Scientist: The target is a phage protein with this sequence: MTDFDEEELRIQNERKKNDLEQREKDDIKFVMDSEQGRRVVWGLLERGQVFGTCFNVDPNITAFNEGQRNLALVLFQRVMTHCPDQYLKMAAEASEQE

The starting minibinder is: ELELFRKFLNRITSNMKKDIKDIKKEIKKLEESGDDDSEELKILKEIYIRAKENYNKMKKFLDKLIKELEKKQ

The predicted pose of the binder on its target:
């Protein structure tokens, strides 16, 4: 195994990593690129109460609420990482339906 | 525009912080009643640790995001 062979493997691995990162970005952009996709995402964020509170005096209910919110926050973080401008559009659209 | 967006994002961490405060208050209440080994207290302490971790992660993420958006203006 020469230094040239090791360098070639390193280049191939980096290219594969970059392709996977681009796919993740493309997938969330695909979901957010339509009003229907934005409505699905918004509904999940609302169901998780991303903009609400989770506390209840019953700790089992608090744990349930925190679990729902944390799942929705993972989705929220994906949207904000890759298409924060589409979040603004989604929020404006949700506001108009009220 | 950016200020309104910042306000919406800060609502997330503000509510997480309120939850942490309310959880801590309930923990203190149970400890003062002398029931240090209750299942309820054990659950609340686990929720408290997790909630603080989640708050710190989200706040760090949102602070970075806001800085990125301010640079583009």
């Amino acid at each position: 195994m020469t230094d040239f062979d090791e360098e070639e493997l390193r280049i191939q691995n980096e290219r594969k990593k970059n392709d996977l990162e681009q796919r993740e970005k493309d997938d969330i952009k695909f979901v957010m690129d339509s009003e229907q996709g934005r409505r699905v995402v918004w509904g999940l964020l609302e169901r998780g109460q991303v903009f609400g509170t989770c506390f209840n005096v019953d700790p089992n209910i608090t744990a349930f609420n925190e679990g729902q919110r944390n799942l929705a926050l993972v989705l929220f973080q994906r949207v904000m990482t890759h298409c924060p401008d589409q979040y603004l559009k989604m929020a404006a659209e949700a506001s108009e339906q009220e | 525009e950016l200020e309104l967006f910042r306000k919406f994002l800060n609502r997330i961490t503000s509510n997480m912080k309120k939850d942490i405060k309310d959880i801590k208050k309930e923990i203190k209440k149970l400890e003062e009643s002398g029931d240090d080994d209750s299942e309820e207290l054990k659950i609340l302490k686990e929720i408290y640790i997790r909630a603080k971790e989640n708050y710190n992660k989200m706040k760090k993420f949102l602070d970075k995001l806001i800085k990125e958006l301010e640079k583009k203006q």

Colleague: All structures and binding effects here are computed estimates, which only experiments could confirm.

Scientist: What do E40→M, I43→L and L44→V do together in the binder's second helix?

Colleague: They are predicted to be neutral, so the starting design remains the parent. All three positions rest against the target's P59 before and after, suggesting that its ring accepts various nonpolar neighbors.

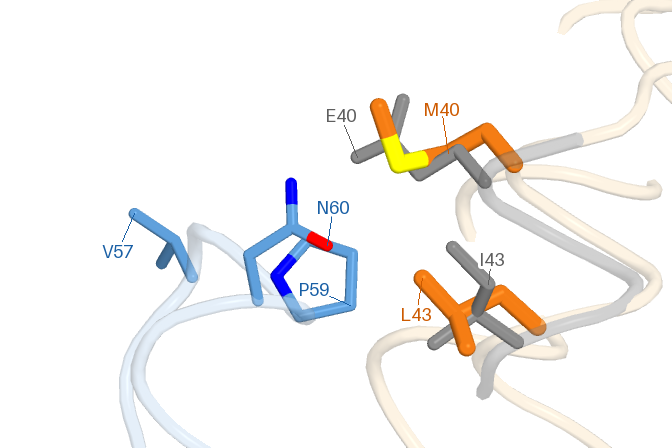
I43→L and E40→M near target V57, P59 and N60, with old side chains gray, new ones orange and target residues blue. These views use one predicted model apiece and draw its polar contacts as dashes; some don't hold up in repeat predictions, and the text doesn't count them.

Scientist: And E26→R, in the first helix?

Colleague: Predicted binding is about the same. Both side chains lie against the target's F55, probably through their carbon stems, which would make the charge reversal unimportant.

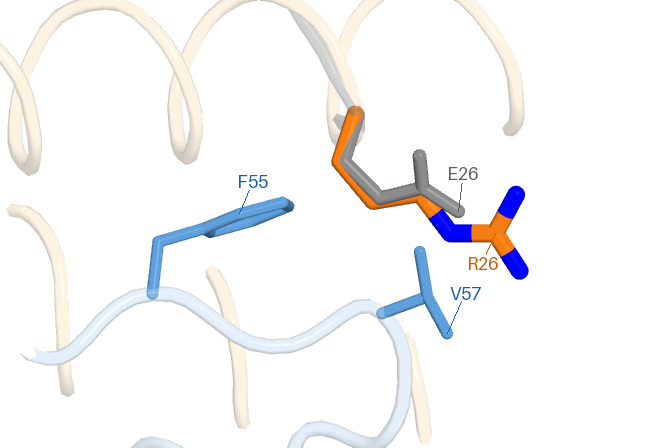
E26→R near target F55 and V57.

Scientist: How does N15→D fare?

Colleague: It is expected to make little difference. The binder's asparagine hydrogen-bonds to the backbone of target F51, while aspartate bonds to that of G52. Both fit against G52 and T53 in the same loop.

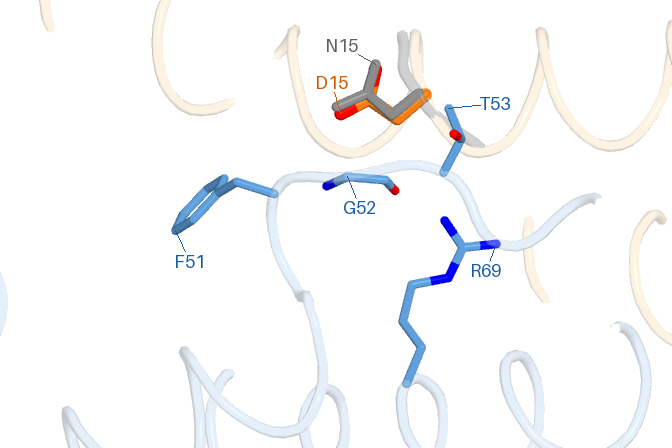
N15→D near target F51, G52, T53 and R69.

Scientist: What about I43→F?

Colleague: The modelled interface is no better or worse. The ring extends beyond target P59 to N60 and A63, but binder L44 loses P59 and binder I47 loses T62, so gains and losses may cancel.

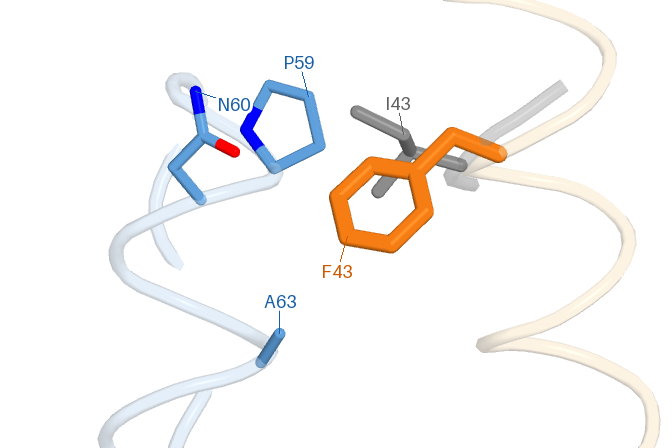
I43→F near target P59, N60 and A63.

Scientist: And E40→H?

Colleague: It is predicted to be neutral. Histidine sits against target P59 as glutamate does, so this position seems not to need an acid.

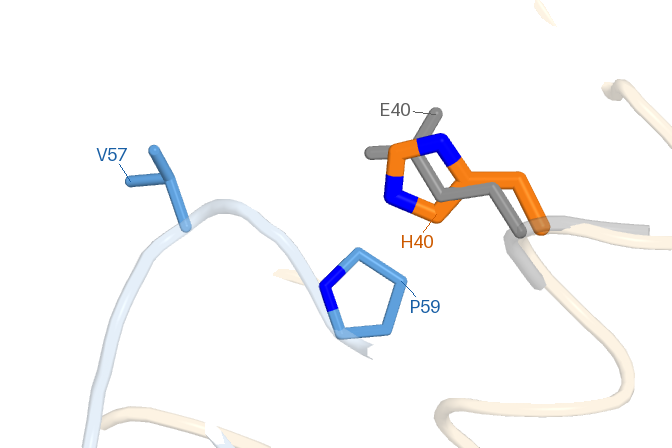
E40→H near target V57 and P59.

Scientist: What happens with F5→Y, near the binder's N-terminus?

Colleague: Predicted binding is much stronger, and this variant becomes the parent. Phenylalanine lies against target M80, Y87 and L88. Tyrosine keeps M80 and L88, trades Y87 for P84, and hydrogen-bonds to the P84 backbone. Its hydroxyl plausibly anchors the ring without sacrificing hydrophobic packing. Binder F8 also gains target F51 and Y87, and binder R11 bonds to the F51 backbone, though binder I12 and L62 lose some packing.

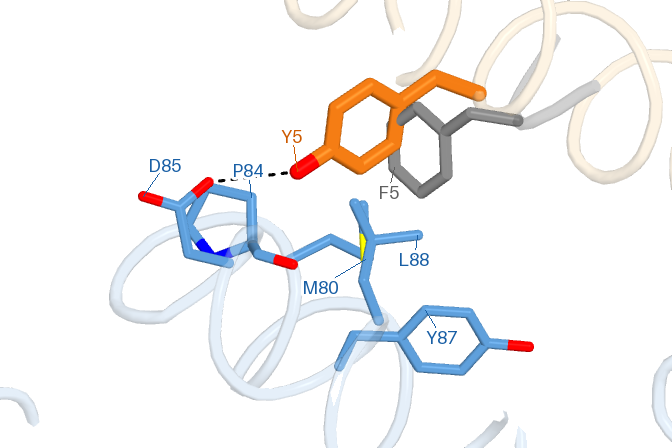
F5→Y near target M80, P84, D85, Y87 and L88.

Scientist: What does L65→T do in the second helix?

Colleague: Predicted binding hardly changes. Leucine leans on target M80, whereas the shorter threonine only grazes it, so that contact appears dispensable.

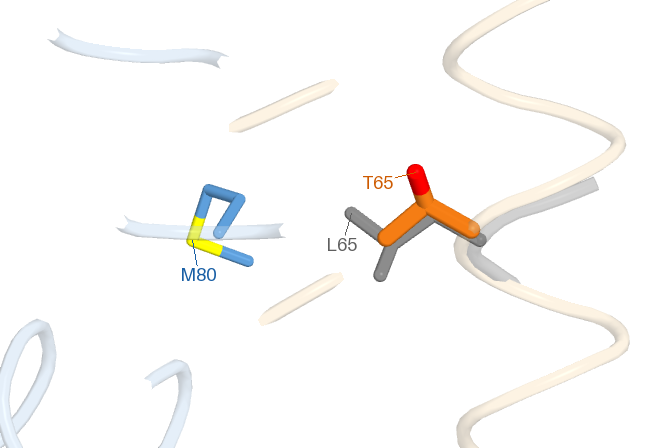
L65→T near target M80.

Scientist: And D22→A, in the first helix?

Colleague: It is expected to hurt, and is not kept. Both residues touch target F55, so the contacts offer no clear explanation.

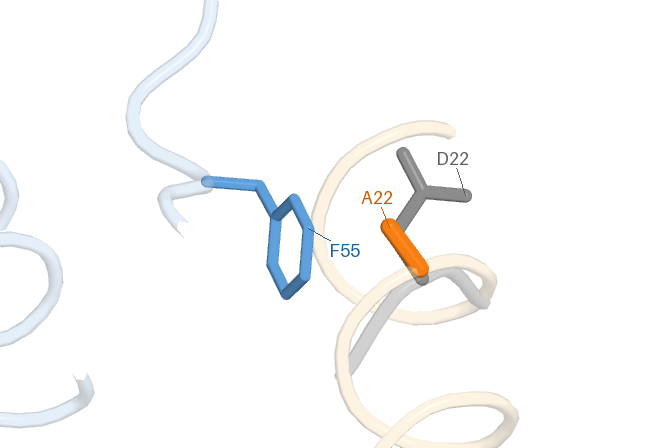
D22→A near target F55.

Scientist: How about M58→V, in the second helix?

Colleague: The modelled interface deteriorates, and methionine stays. It reaches target L73 and Q77, which valine scarcely brushes, although binder I12 regains target V50. A short, branched side chain probably cannot span this gap.

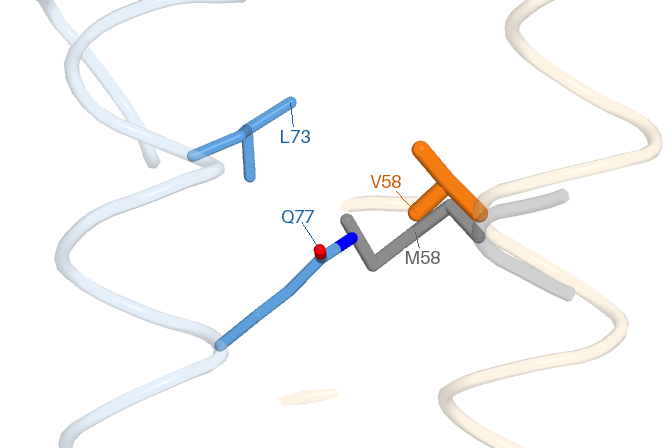
M58→V near target L73 and Q77.

Scientist: What comes of combining L9→I, R11→L and I47→V?

Colleague: The combination is predicted to be beneficial and becomes the parent. Binder position 9 lets go of target F76. Leucine 11 gives up arginine's backbone hydrogen bond but stays against target F51, a natural partner for a nonpolar side chain. Position 47 keeps target A63 and exchanges P59 and T62 for E66.

Elsewhere, binder F8 gains target A91, binder M16 gains L73, and binder N54 hydrogen-bonds to N70, while binder M58 loses Q77. No single substitution can be given the credit.

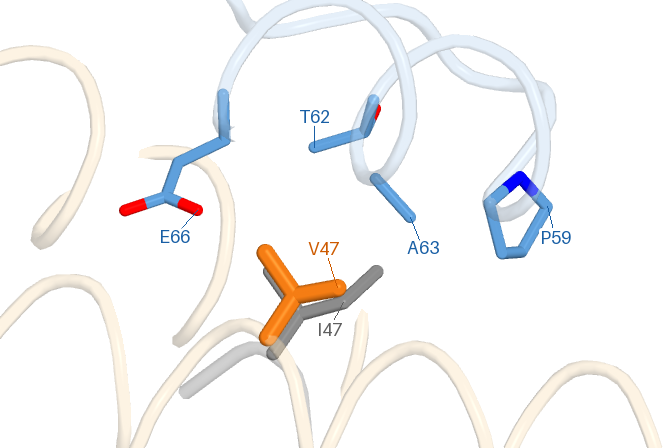
I47→V near target P59, T62, A63 and E66.

Scientist: What about L11→M, N15→Q and D19→E, along the first helix?

Colleague: They are predicted to destabilize the complex greatly, so the parent stands. Binder position 11 loses target F51, and glutamine 15 loses T53 and the F51 backbone bond. The parent's D19 hydrogen-bonds to the backbone of target C54 and F55 and forms a salt bridge with R69. Glutamate keeps the C54 bond and the bridge, but loses T53 and the F55 bond and sits near the target's like-charged E66. The longer side chains may fit this loop poorly, though their effects cannot be separated.

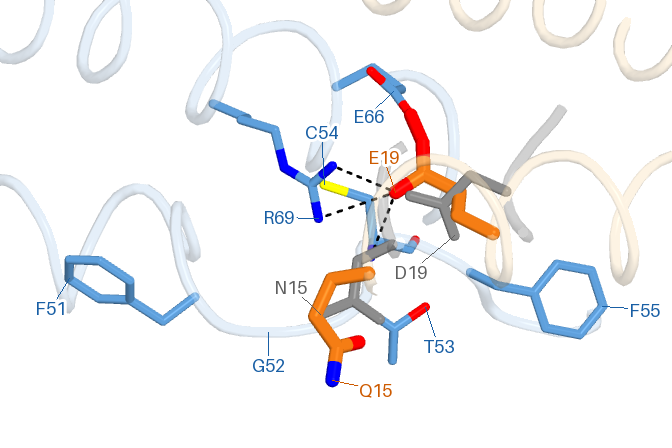
D19→E and N15→Q near target F51, G52, T53, C54, F55, E66 and R69.

Scientist: And E68→K, near the C-terminus?

Colleague: It is predicted to be neutral. Glutamate has no lasting contact and lysine just skims target T81, consistent with a position at the rim.

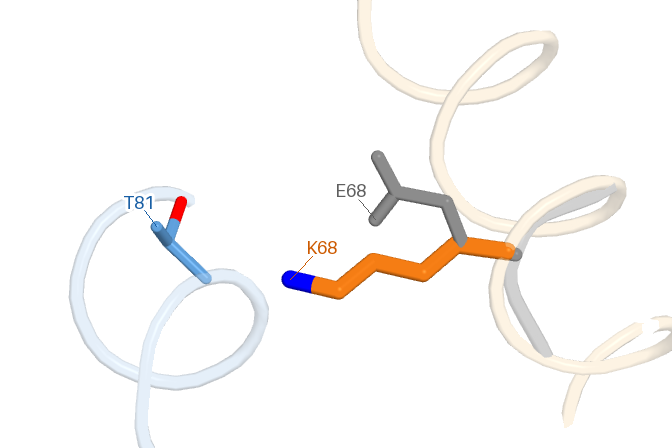
E68→K near target T81.

Scientist: How do L11→Q, K18→M and D19→E fare?

Colleague: Predicted binding is far weaker, and none is retained. Polar glutamine 11 hardly meets target F51, and position 18 only grazes target T53 either way. Glutamate 19 again loses the F55 backbone bond and lies near E66. That makes it a suspect, but both variants containing it also replace binder L11.

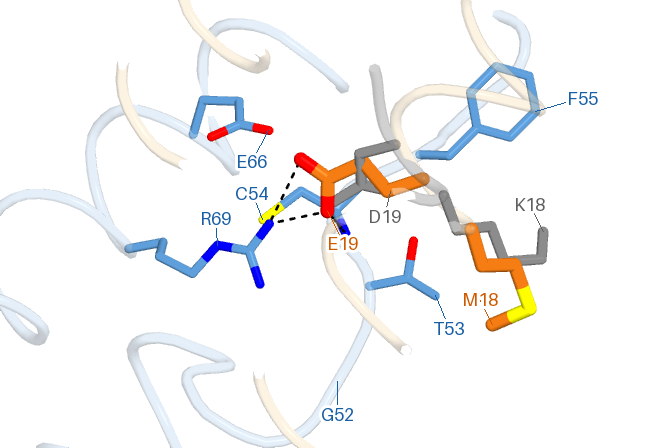
D19→E and K18→M near target G52, T53, C54, F55, E66 and R69.

Scientist: What of D19→N with E26→V and L44→I?

Colleague: The modelled interface deteriorates sharply, so the parent is unchanged. Asparagine 19 hydrogen-bonds to target E66, abandoning the loop backbone and the R69 salt bridge. Valine 26 adds target P59 to F55, and isoleucine 44 adds T62 to P59. Since those two keep their partners, losing aspartate's charge and bonds is the likeliest cause, although it is not tested alone.

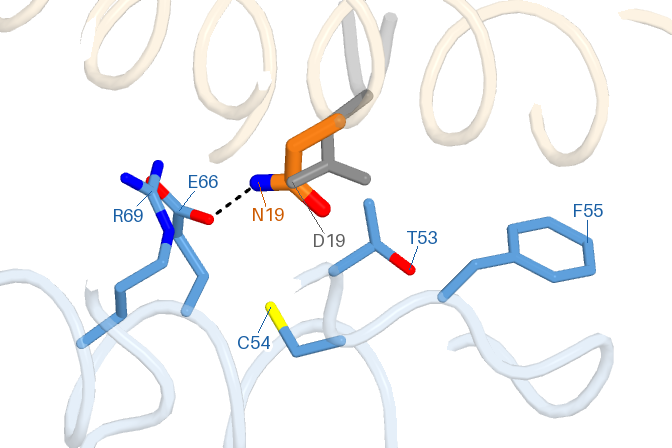
D19→N near target T53, C54, F55, E66 and R69.

Scientist: And E26→F?

Colleague: It is expected neither to help nor to hurt. The ring keeps target F55 and adds V57, while binder N54 loses its packing against target N70.

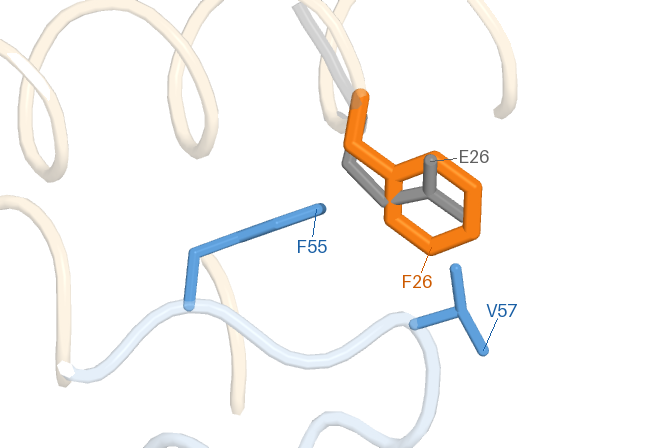
E26→F near target F55 and V57.

Scientist: What does F8→M do in the first helix?

Colleague: It is predicted to stabilize the complex, giving a new parent. Phenylalanine touches target F51, Y87, L88 and A91; methionine keeps Y87 and turns toward F76 and M80. Binder I12 regains target V50 and binder L62 regains F76, though binder V47 loses E66. A flexible side chain may settle into this hydrophobic patch more easily than a rigid ring.

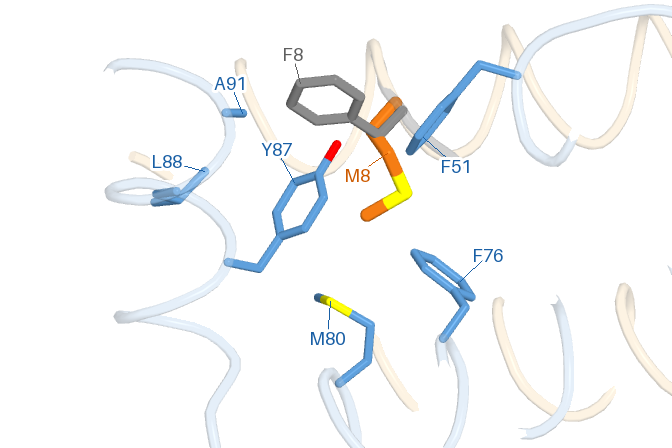
F8→M near target F51, F76, M80, Y87, L88 and A91.

Scientist: How about I9→F, I23→T and E68→K together?

Colleague: They are predicted to be strongly deleterious and are not kept. Phenylalanine 9 reaches target M80, where isoleucine has no stable partner, but binder L62 loses target F76. Isoleucine 23 rests on target F55 and T62, whereas the smaller, polar threonine only brushes F55. Position 68 stays clear of the target.

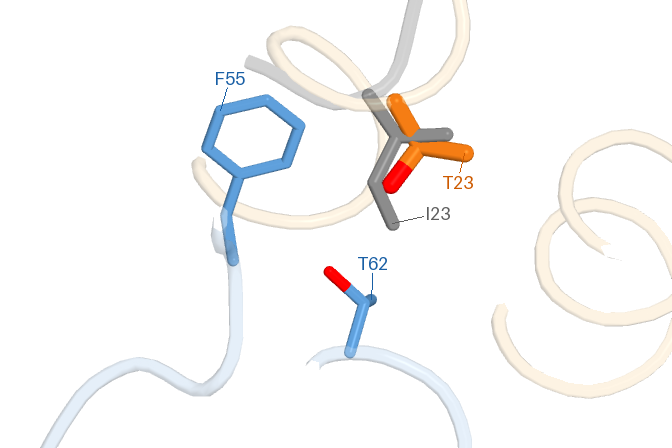
I23→T near target F55 and T62.

Scientist: And I9→F alone?

Colleague: Predicted binding is weaker, so isoleucine stays. The ring again reaches target M80, and binder R50 gains a salt bridge with target E66. However, binder Y5 loses a hydrogen bond to the target's D85 backbone and binder I23 loses F55, so the bulk may shift the helix. The drop is smaller than in the triple variant, suggesting that I23→T adds harm there, since E68→K is neutral in an earlier parent.

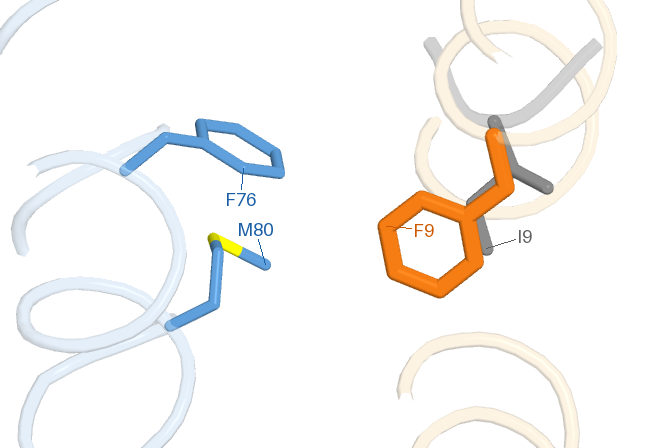
I9→F near target F76 and M80.

Scientist: Which design is best overall?

Colleague: The one carrying F5→Y, F8→M, L9→I, R11→L and I47→V, which is predicted to bind much more strongly than the start: ELELYRKMINLITSNMKKDIKDIKKEIKKLEESGDDDSEELKILKEVYIRAKENYNKMKKFLDKLIKELEKKQ

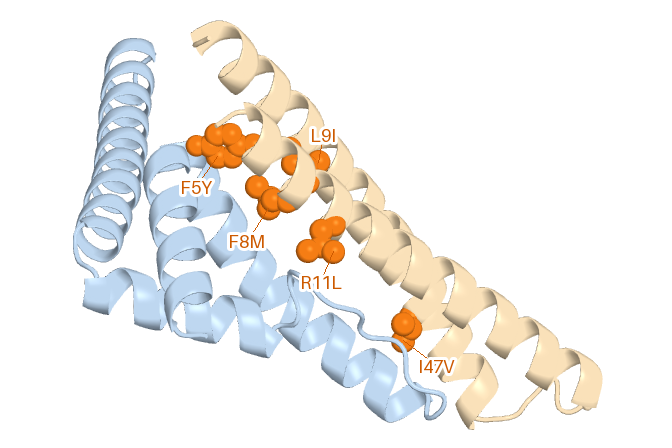
The final complex, with the target pale blue, the binder pale orange and side chains that differ from the start as orange spheres.

Scientist: So what does this target want from a binder?

Colleague: The predictions favor nonpolar cover for the target's F76, M80, Y87 and L88, with flexible methionine at binder position 8 and tyrosine at 5 bonding to the backbone of target P84 and D85. Along the target loop from F51 to F55, they favor nonpolar L11, I12 and I23, a short polar residue at 15, and aspartate at 19 to engage the backbone and R69, although the evidence for 11, 19 and 23 comes from combined substitutions and 12 is never varied. Binder position 58 appears to need methionine's reach toward target L73.

Binder positions 26, 40, 43, 44, 65 and 68 tolerate the tested changes with no predicted gain. The predictions argue against phenylalanine at 9, alanine at 22, valine at 58 and, less directly, against shrinking I23 or lengthening or neutralizing D19.